Client: The target is limonene-1,2-epoxide hydrolase from Actinomycetes. The site spans helices, strands and loops, mixing hydrophobic side chains with several positive charges.

Target sequence: MTEIQLVEQFLAALETGDVDAALMLCADDVTYQNVPLPPARGLSEVGRQLRIMGKYTTDFEVRMINIAANGPVVLTERIDVLSRGSVSAEFWVCGTFEVRDGKIVLWRDYFDWTTFIAAGVKGVGMAAFGAIRKAVGR

The starting design is a 63-residue minibinder: SKEEKLEFDFSADFLAMMLEMITGDEELADELKKYLFDNEDSLSDEEMVKIFFEFLEEWRKSQ

How does it sit on the target?

Consultant: Every structure and every effect on binding here is a model's prediction, not a measurement. The binder's first helix makes most of the contacts, reaching from the target's strand residues L82 to A89, past Y56 and F116, to loop residue L37. Its second helix forms a salt bridge with target K55, and its third touches target I117 and V121.

Client: What does the swap A29->F, in the binder's second helix, do?

Consultant: It ranks worse, so the start remains the running best. A29 only grazes target Y56. Phenylalanine may be too bulky there, but its placement is too uncertain for contacts to explain the result.

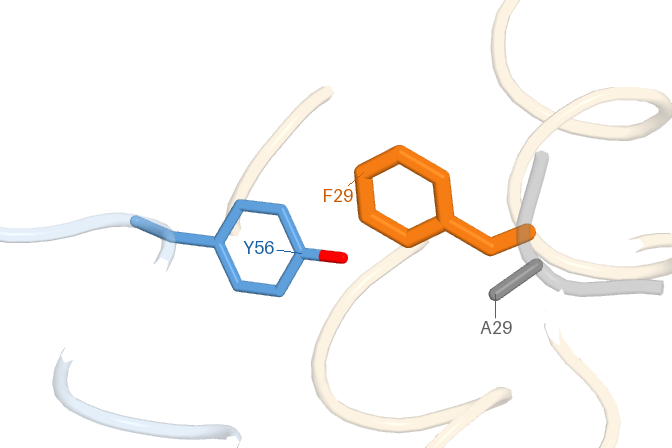
A29->F beside target Y56, with the old side chain in gray, the new one in orange and target residues in blue. Here and below, any dashes link polar atoms that lie close in one sampled model; the text goes by what most predictions agree on, which may be fewer bonds.

Client: What about M18->I in the first helix?

Consultant: Computed binding goes up sharply, and this becomes the running best. M18 lies against target W113 and F116, while I18 keeps just F116. The binder shifts: its S11 gains a hydrogen bond to the backbone of target G120, its F14 trades target L82 for I117, and its V49 reaches target I132. The shorter, branched side chain may let the surrounding interface settle better.

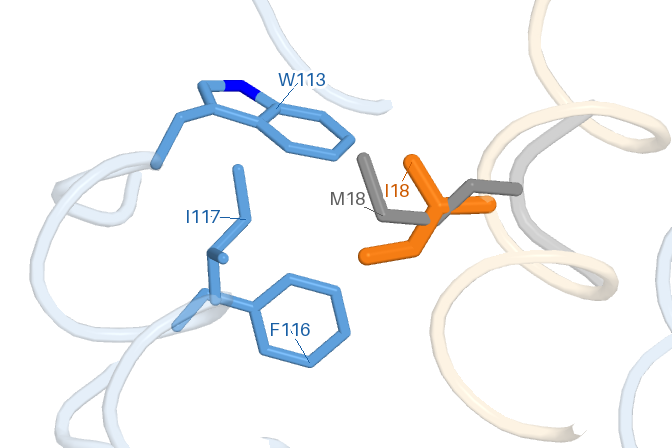
M18->I with target W113, F116 and I117.

Client: And E7->I/S11->D, earlier in that helix?

Consultant: The pair ranks worse and is dropped. E7 rests on target V87, which I7 hardly reaches. D11 gives up serine's contacts with target G120 and V121 for packing on M126 and a salt bridge with R133. The binder moves, and its F14 leaves target A89, F116 and I117 for F91 and F129. That displacement may outweigh the new salt bridge, though neither swap can be blamed alone.

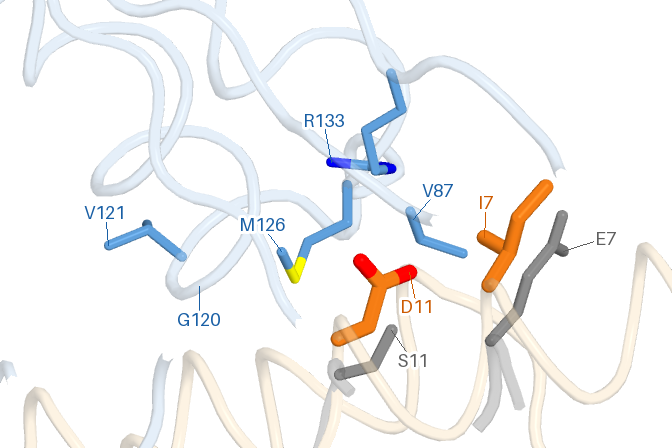
E7->I/S11->D with target V87, G120, V121, M126 and R133.

Client: How does I22->T, at the end of the first helix, fare?

Consultant: Computed binding falls steeply, so I22 stays. Isoleucine packs against target L37, whereas threonine meets P38 and the binder sits differently. A small, polar side chain probably suits this hydrophobic loop poorly.

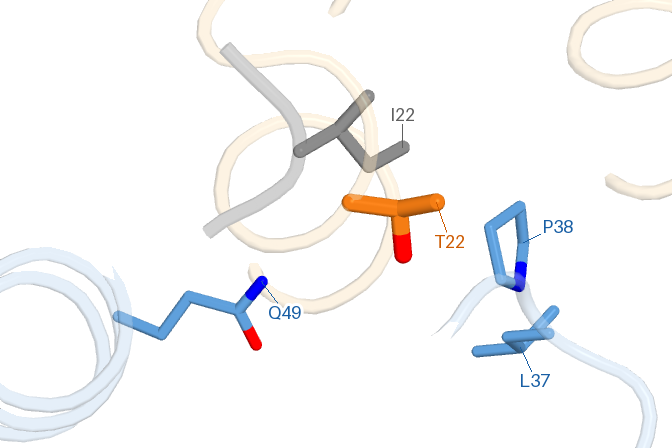
I22->T with target L37, P38 and Q49.

Client: What happens with D13->H, midway along that helix?

Consultant: It ranks better and is carried forward. Both side chains lie against target Y56 and R84, but histidine replaces the salt bridge to R84 with a hydrogen bond, and binder D9 takes up the charge pairing. Binder F10 also gains target G120, while a few packing contacts elsewhere disappear. Plausibly, the ring offers a broader packing surface while R84 still has an acidic partner.

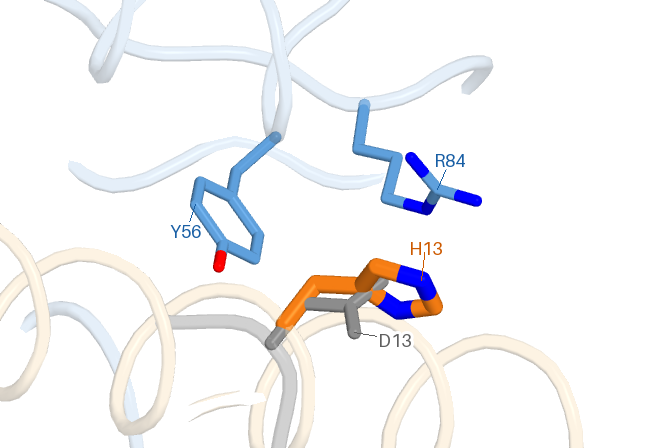
D13->H with target Y56 and R84.

Client: And F52->W in the third helix?

Consultant: Computed binding is about the same, and the running best stands. F52 skims target I117, and the larger tryptophan packs against it, but that added contact brings no clear benefit.

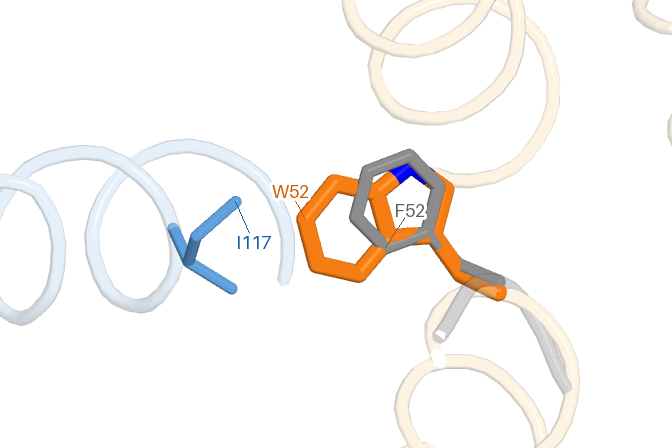
F52->W beside target I117.

Client: What does L6->M do, early in the first helix?

Consultant: The ranking hardly moves, so L6 is kept. Leucine and methionine both only brush target S86 and V87, which suggests that this exchange of hydrophobic side chains is too peripheral to matter.

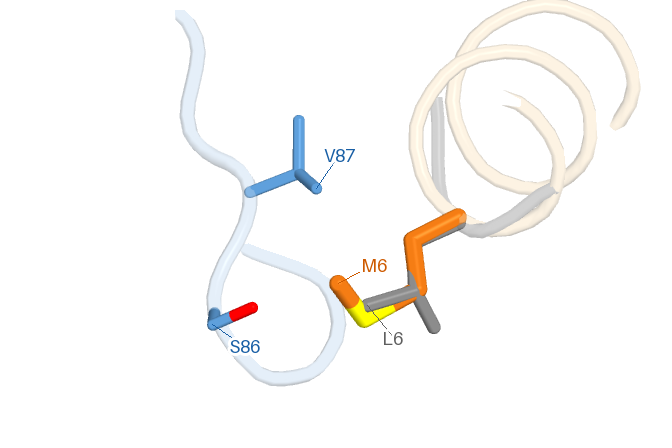
L6->M with target S86 and V87.

Client: How about E57->Q in the third helix?

Consultant: It ranks about level with the running best and is not adopted. E57 packs against target R138 and forms a salt bridge with it, while neutral glutamine merely grazes V136. The bridge seems to add little, perhaps because water competes for both charges.

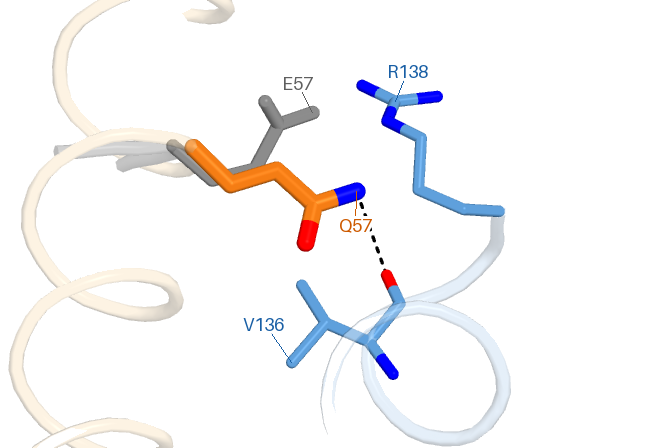
E57->Q with target V136 and R138.

Client: What comes of L6->H/M17->I, both in the first helix?

Consultant: This design ranks far worse, and neither swap is kept. H6, like leucine, scarcely meets target S86 and V87. M17 packs against target M53 and Y56, but I17 retains only Y56. Binder E20 also loses its packing on Y56, and binder M21 its backbone hydrogen bond to target Q49. The contacts point toward methionine's longer reach mattering at 17, although the pair does not isolate it.

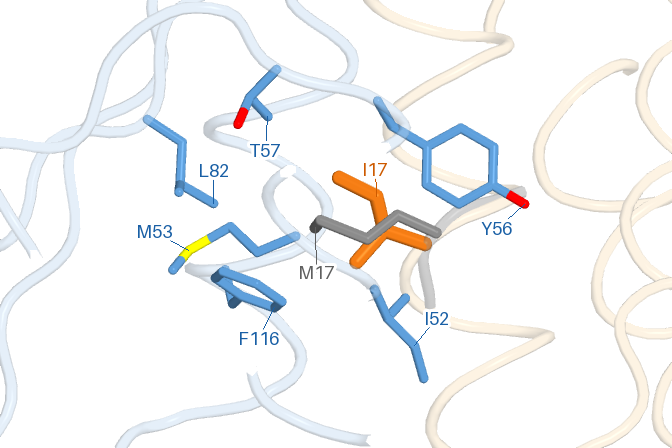
M17->I with target I52, M53, Y56, T57, L82 and F116.

Client: And E26->D in the second helix?

Consultant: There is little change in computed binding, and E26 stays. Glutamate forms a salt bridge with target K55, which aspartate, one carbon shorter, hardly reaches. That bridge appears dispensable.

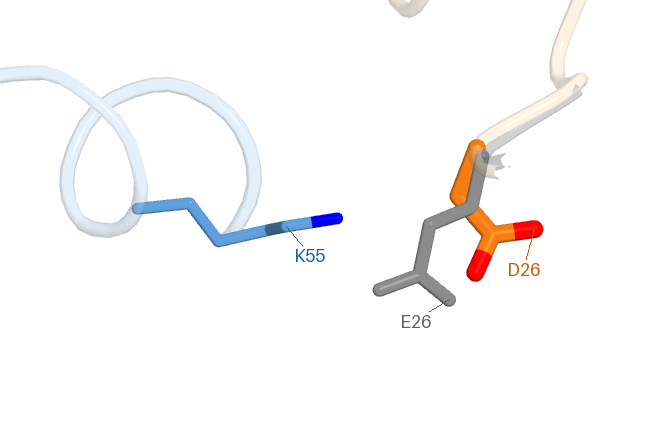
E26->D beside target K55.

Client: What about A16->L/D45->P, in the first and third helices?

Consultant: Computed binding goes up, making this the running best. L16 offers target Y56 a larger hydrophobic side chain than alanine does. D45 touches target V121 and G123 and hydrogen-bonds to the G123 backbone, whereas P45 lies along K122, G123 and V124. Binder E7 and F10 now reach target K122, and binder S11 moves its hydrogen bond from the backbone of G120 to that of K122. Fuller cover of the tyrosine or a rigid proline against the loop could explain the gain, but their shares are unknown.

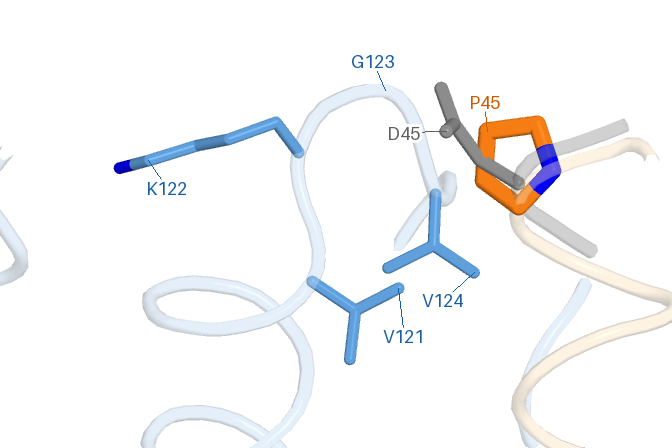
D45->P with target V121, K122, G123 and V124.

Client: How does I22->V, in the first helix, compare?

Consultant: It ranks about the same, so I22 remains. The smaller valine only just touches target L37, where isoleucine packs fully. Since valine resembles threonine in shape, the earlier loss probably reflects polarity more than size, although the two swaps are made on different designs.

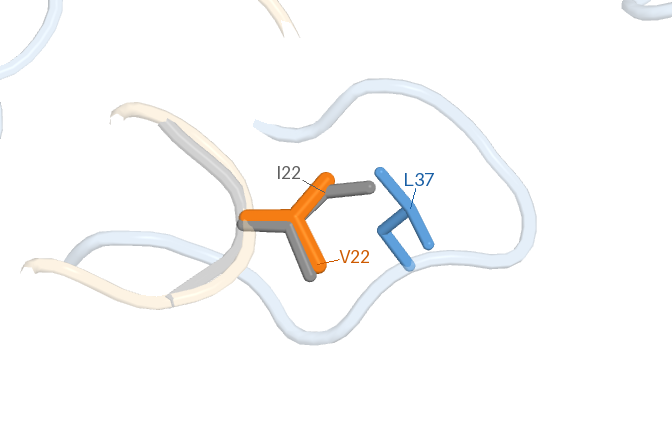
I22->V beside target L37.

Client: What do F10->W/F14->Y do in the first helix?

Consultant: Computed binding goes down, and both phenylalanines stay. W10 keeps the contacts of F10 with the target strands but loses K122, while Y14 adds target A89 to F116, I117 and G120. They hydrogen-bond to the backbones of target G120 and F116, respectively. Despite some gains elsewhere, binder M21 loses its packing on target Q49 and I52, and binder P45 loses target V124. The larger rings may fit locally at the expense of more distant packing.

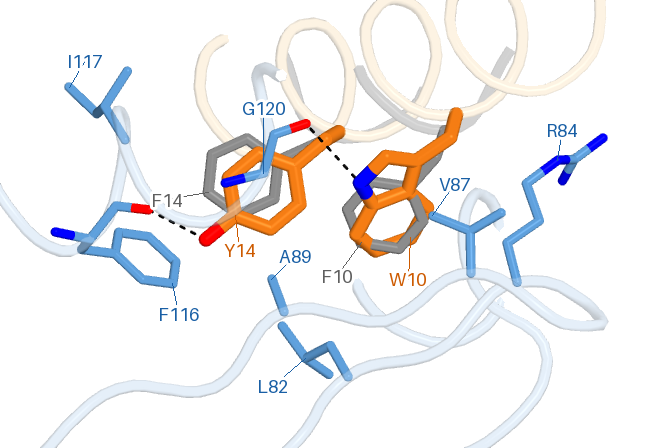
F10->W/F14->Y with target L82, R84, V87, A89, F116, I117 and G120.

Client: And F10->M/F14->Q at the same positions?

Consultant: That ranks far worse and is set aside. Of the broad patch under F10, methionine keeps only target R84, V87 and A89. Q14 retains target F116 but loses I117 and G120. Binder E7 and S11 also lose target K122, and binder L15 loses V121. Flexible chains, one of them polar, seem a poor substitute for two flat hydrophobic rings.

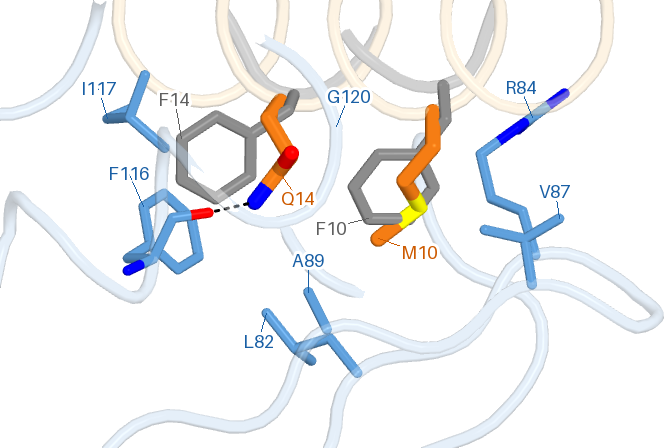
F10->M/F14->Q with target L82, R84, V87, A89, F116, I117 and G120.

Client: What about F10->D alone?

Consultant: It lowers computed binding, so F10 is retained. Aspartate forms a salt bridge with target R84 and hydrogen bonds with S86, but gives up L82, S83, S88, A89, G120 and K122. Binder H13 also loses its hydrogen bond to R84. The new polar contacts apparently cannot repay the ring's lost packing.

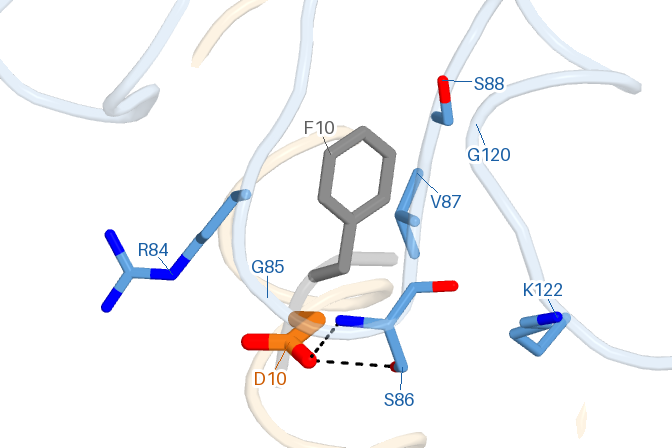
F10->D with target R84, G85, S86, V87, S88, G120 and K122.

Client: How does E26->D in the second helix fare on the current running best?

Consultant: Again the ranking is essentially unchanged, and E26 is kept. The salt bridge with target K55 dwindles to a slight touch, as before, supporting the idea that it contributes little.

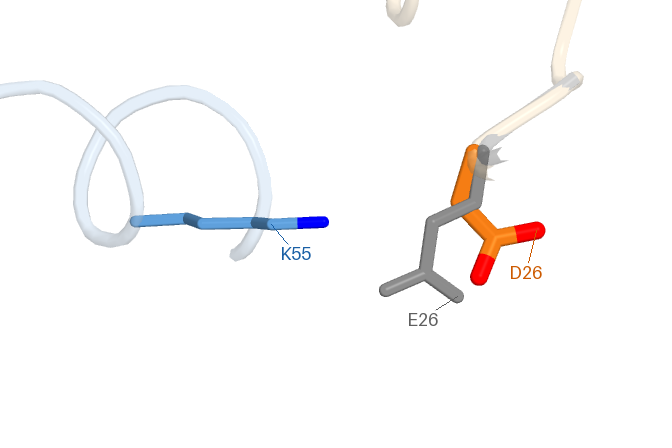
E26->D next to target K55.

Client: And E57->I in the third helix?

Consultant: Computed binding holds about steady, leaving the running best in place. Isoleucine exchanges the salt bridge with target R138 for packing on V136. This position seems to tolerate charged, polar and hydrophobic side chains alike.

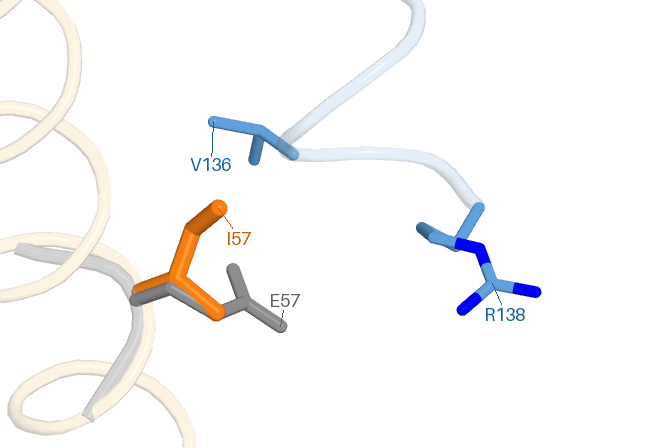
E57->I with target V136 and R138.

Client: Which design is best overall?

Consultant: The one carrying D13->H/A16->L/M18->I/D45->P. It ranks far better than the start, and its interface is predicted with confidence.

Its sequence: SKEEKLEFDFSAHFLLMILEMITGDEELADELKKYLFDNEDSLSPEEMVKIFFEFLEEWRKSQ

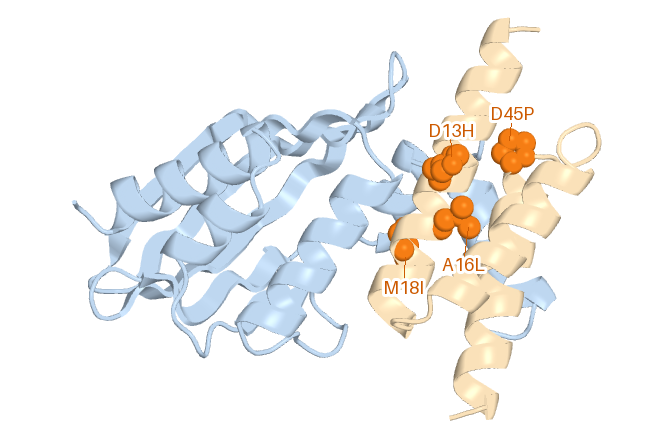
The whole final complex, with the target in pale blue, the binder in pale orange and side chains that differ from the start as orange spheres.

Client: What does this target want from a binder?

Consultant: The predictions favor a first helix with a closely fitted, mostly hydrophobic face. That means phenylalanine at binder position 10 against the target strands, and another at 14 against target F116 and I117, though 14 is only varied alongside 10. They favor isoleucine over methionine at 18, beside target F116, and isoleucine or valine at 22, near target L37. Methionine probably suits 17, where it reaches target M53 and Y56.

Around that face, they favor histidine at 13 against target Y56 and R84, with binder D9 supplying the salt bridge. Leucine at 16 and proline at 45 are favored as a pair, meeting target Y56 and the K122 to V124 loop. Binder positions 6, 26, 52 and 57 tolerate the single swaps tried.

The predictions argue against phenylalanine at 29, threonine at 22, aspartate at 10, and either enlarging or removing both rings at 10 and 14. The pairs E7->I/S11->D and L6->H/M17->I are also disfavored. Above all, they favor preserving the hydrophobic fit over adding a salt bridge or hydrogen bond that disturbs it.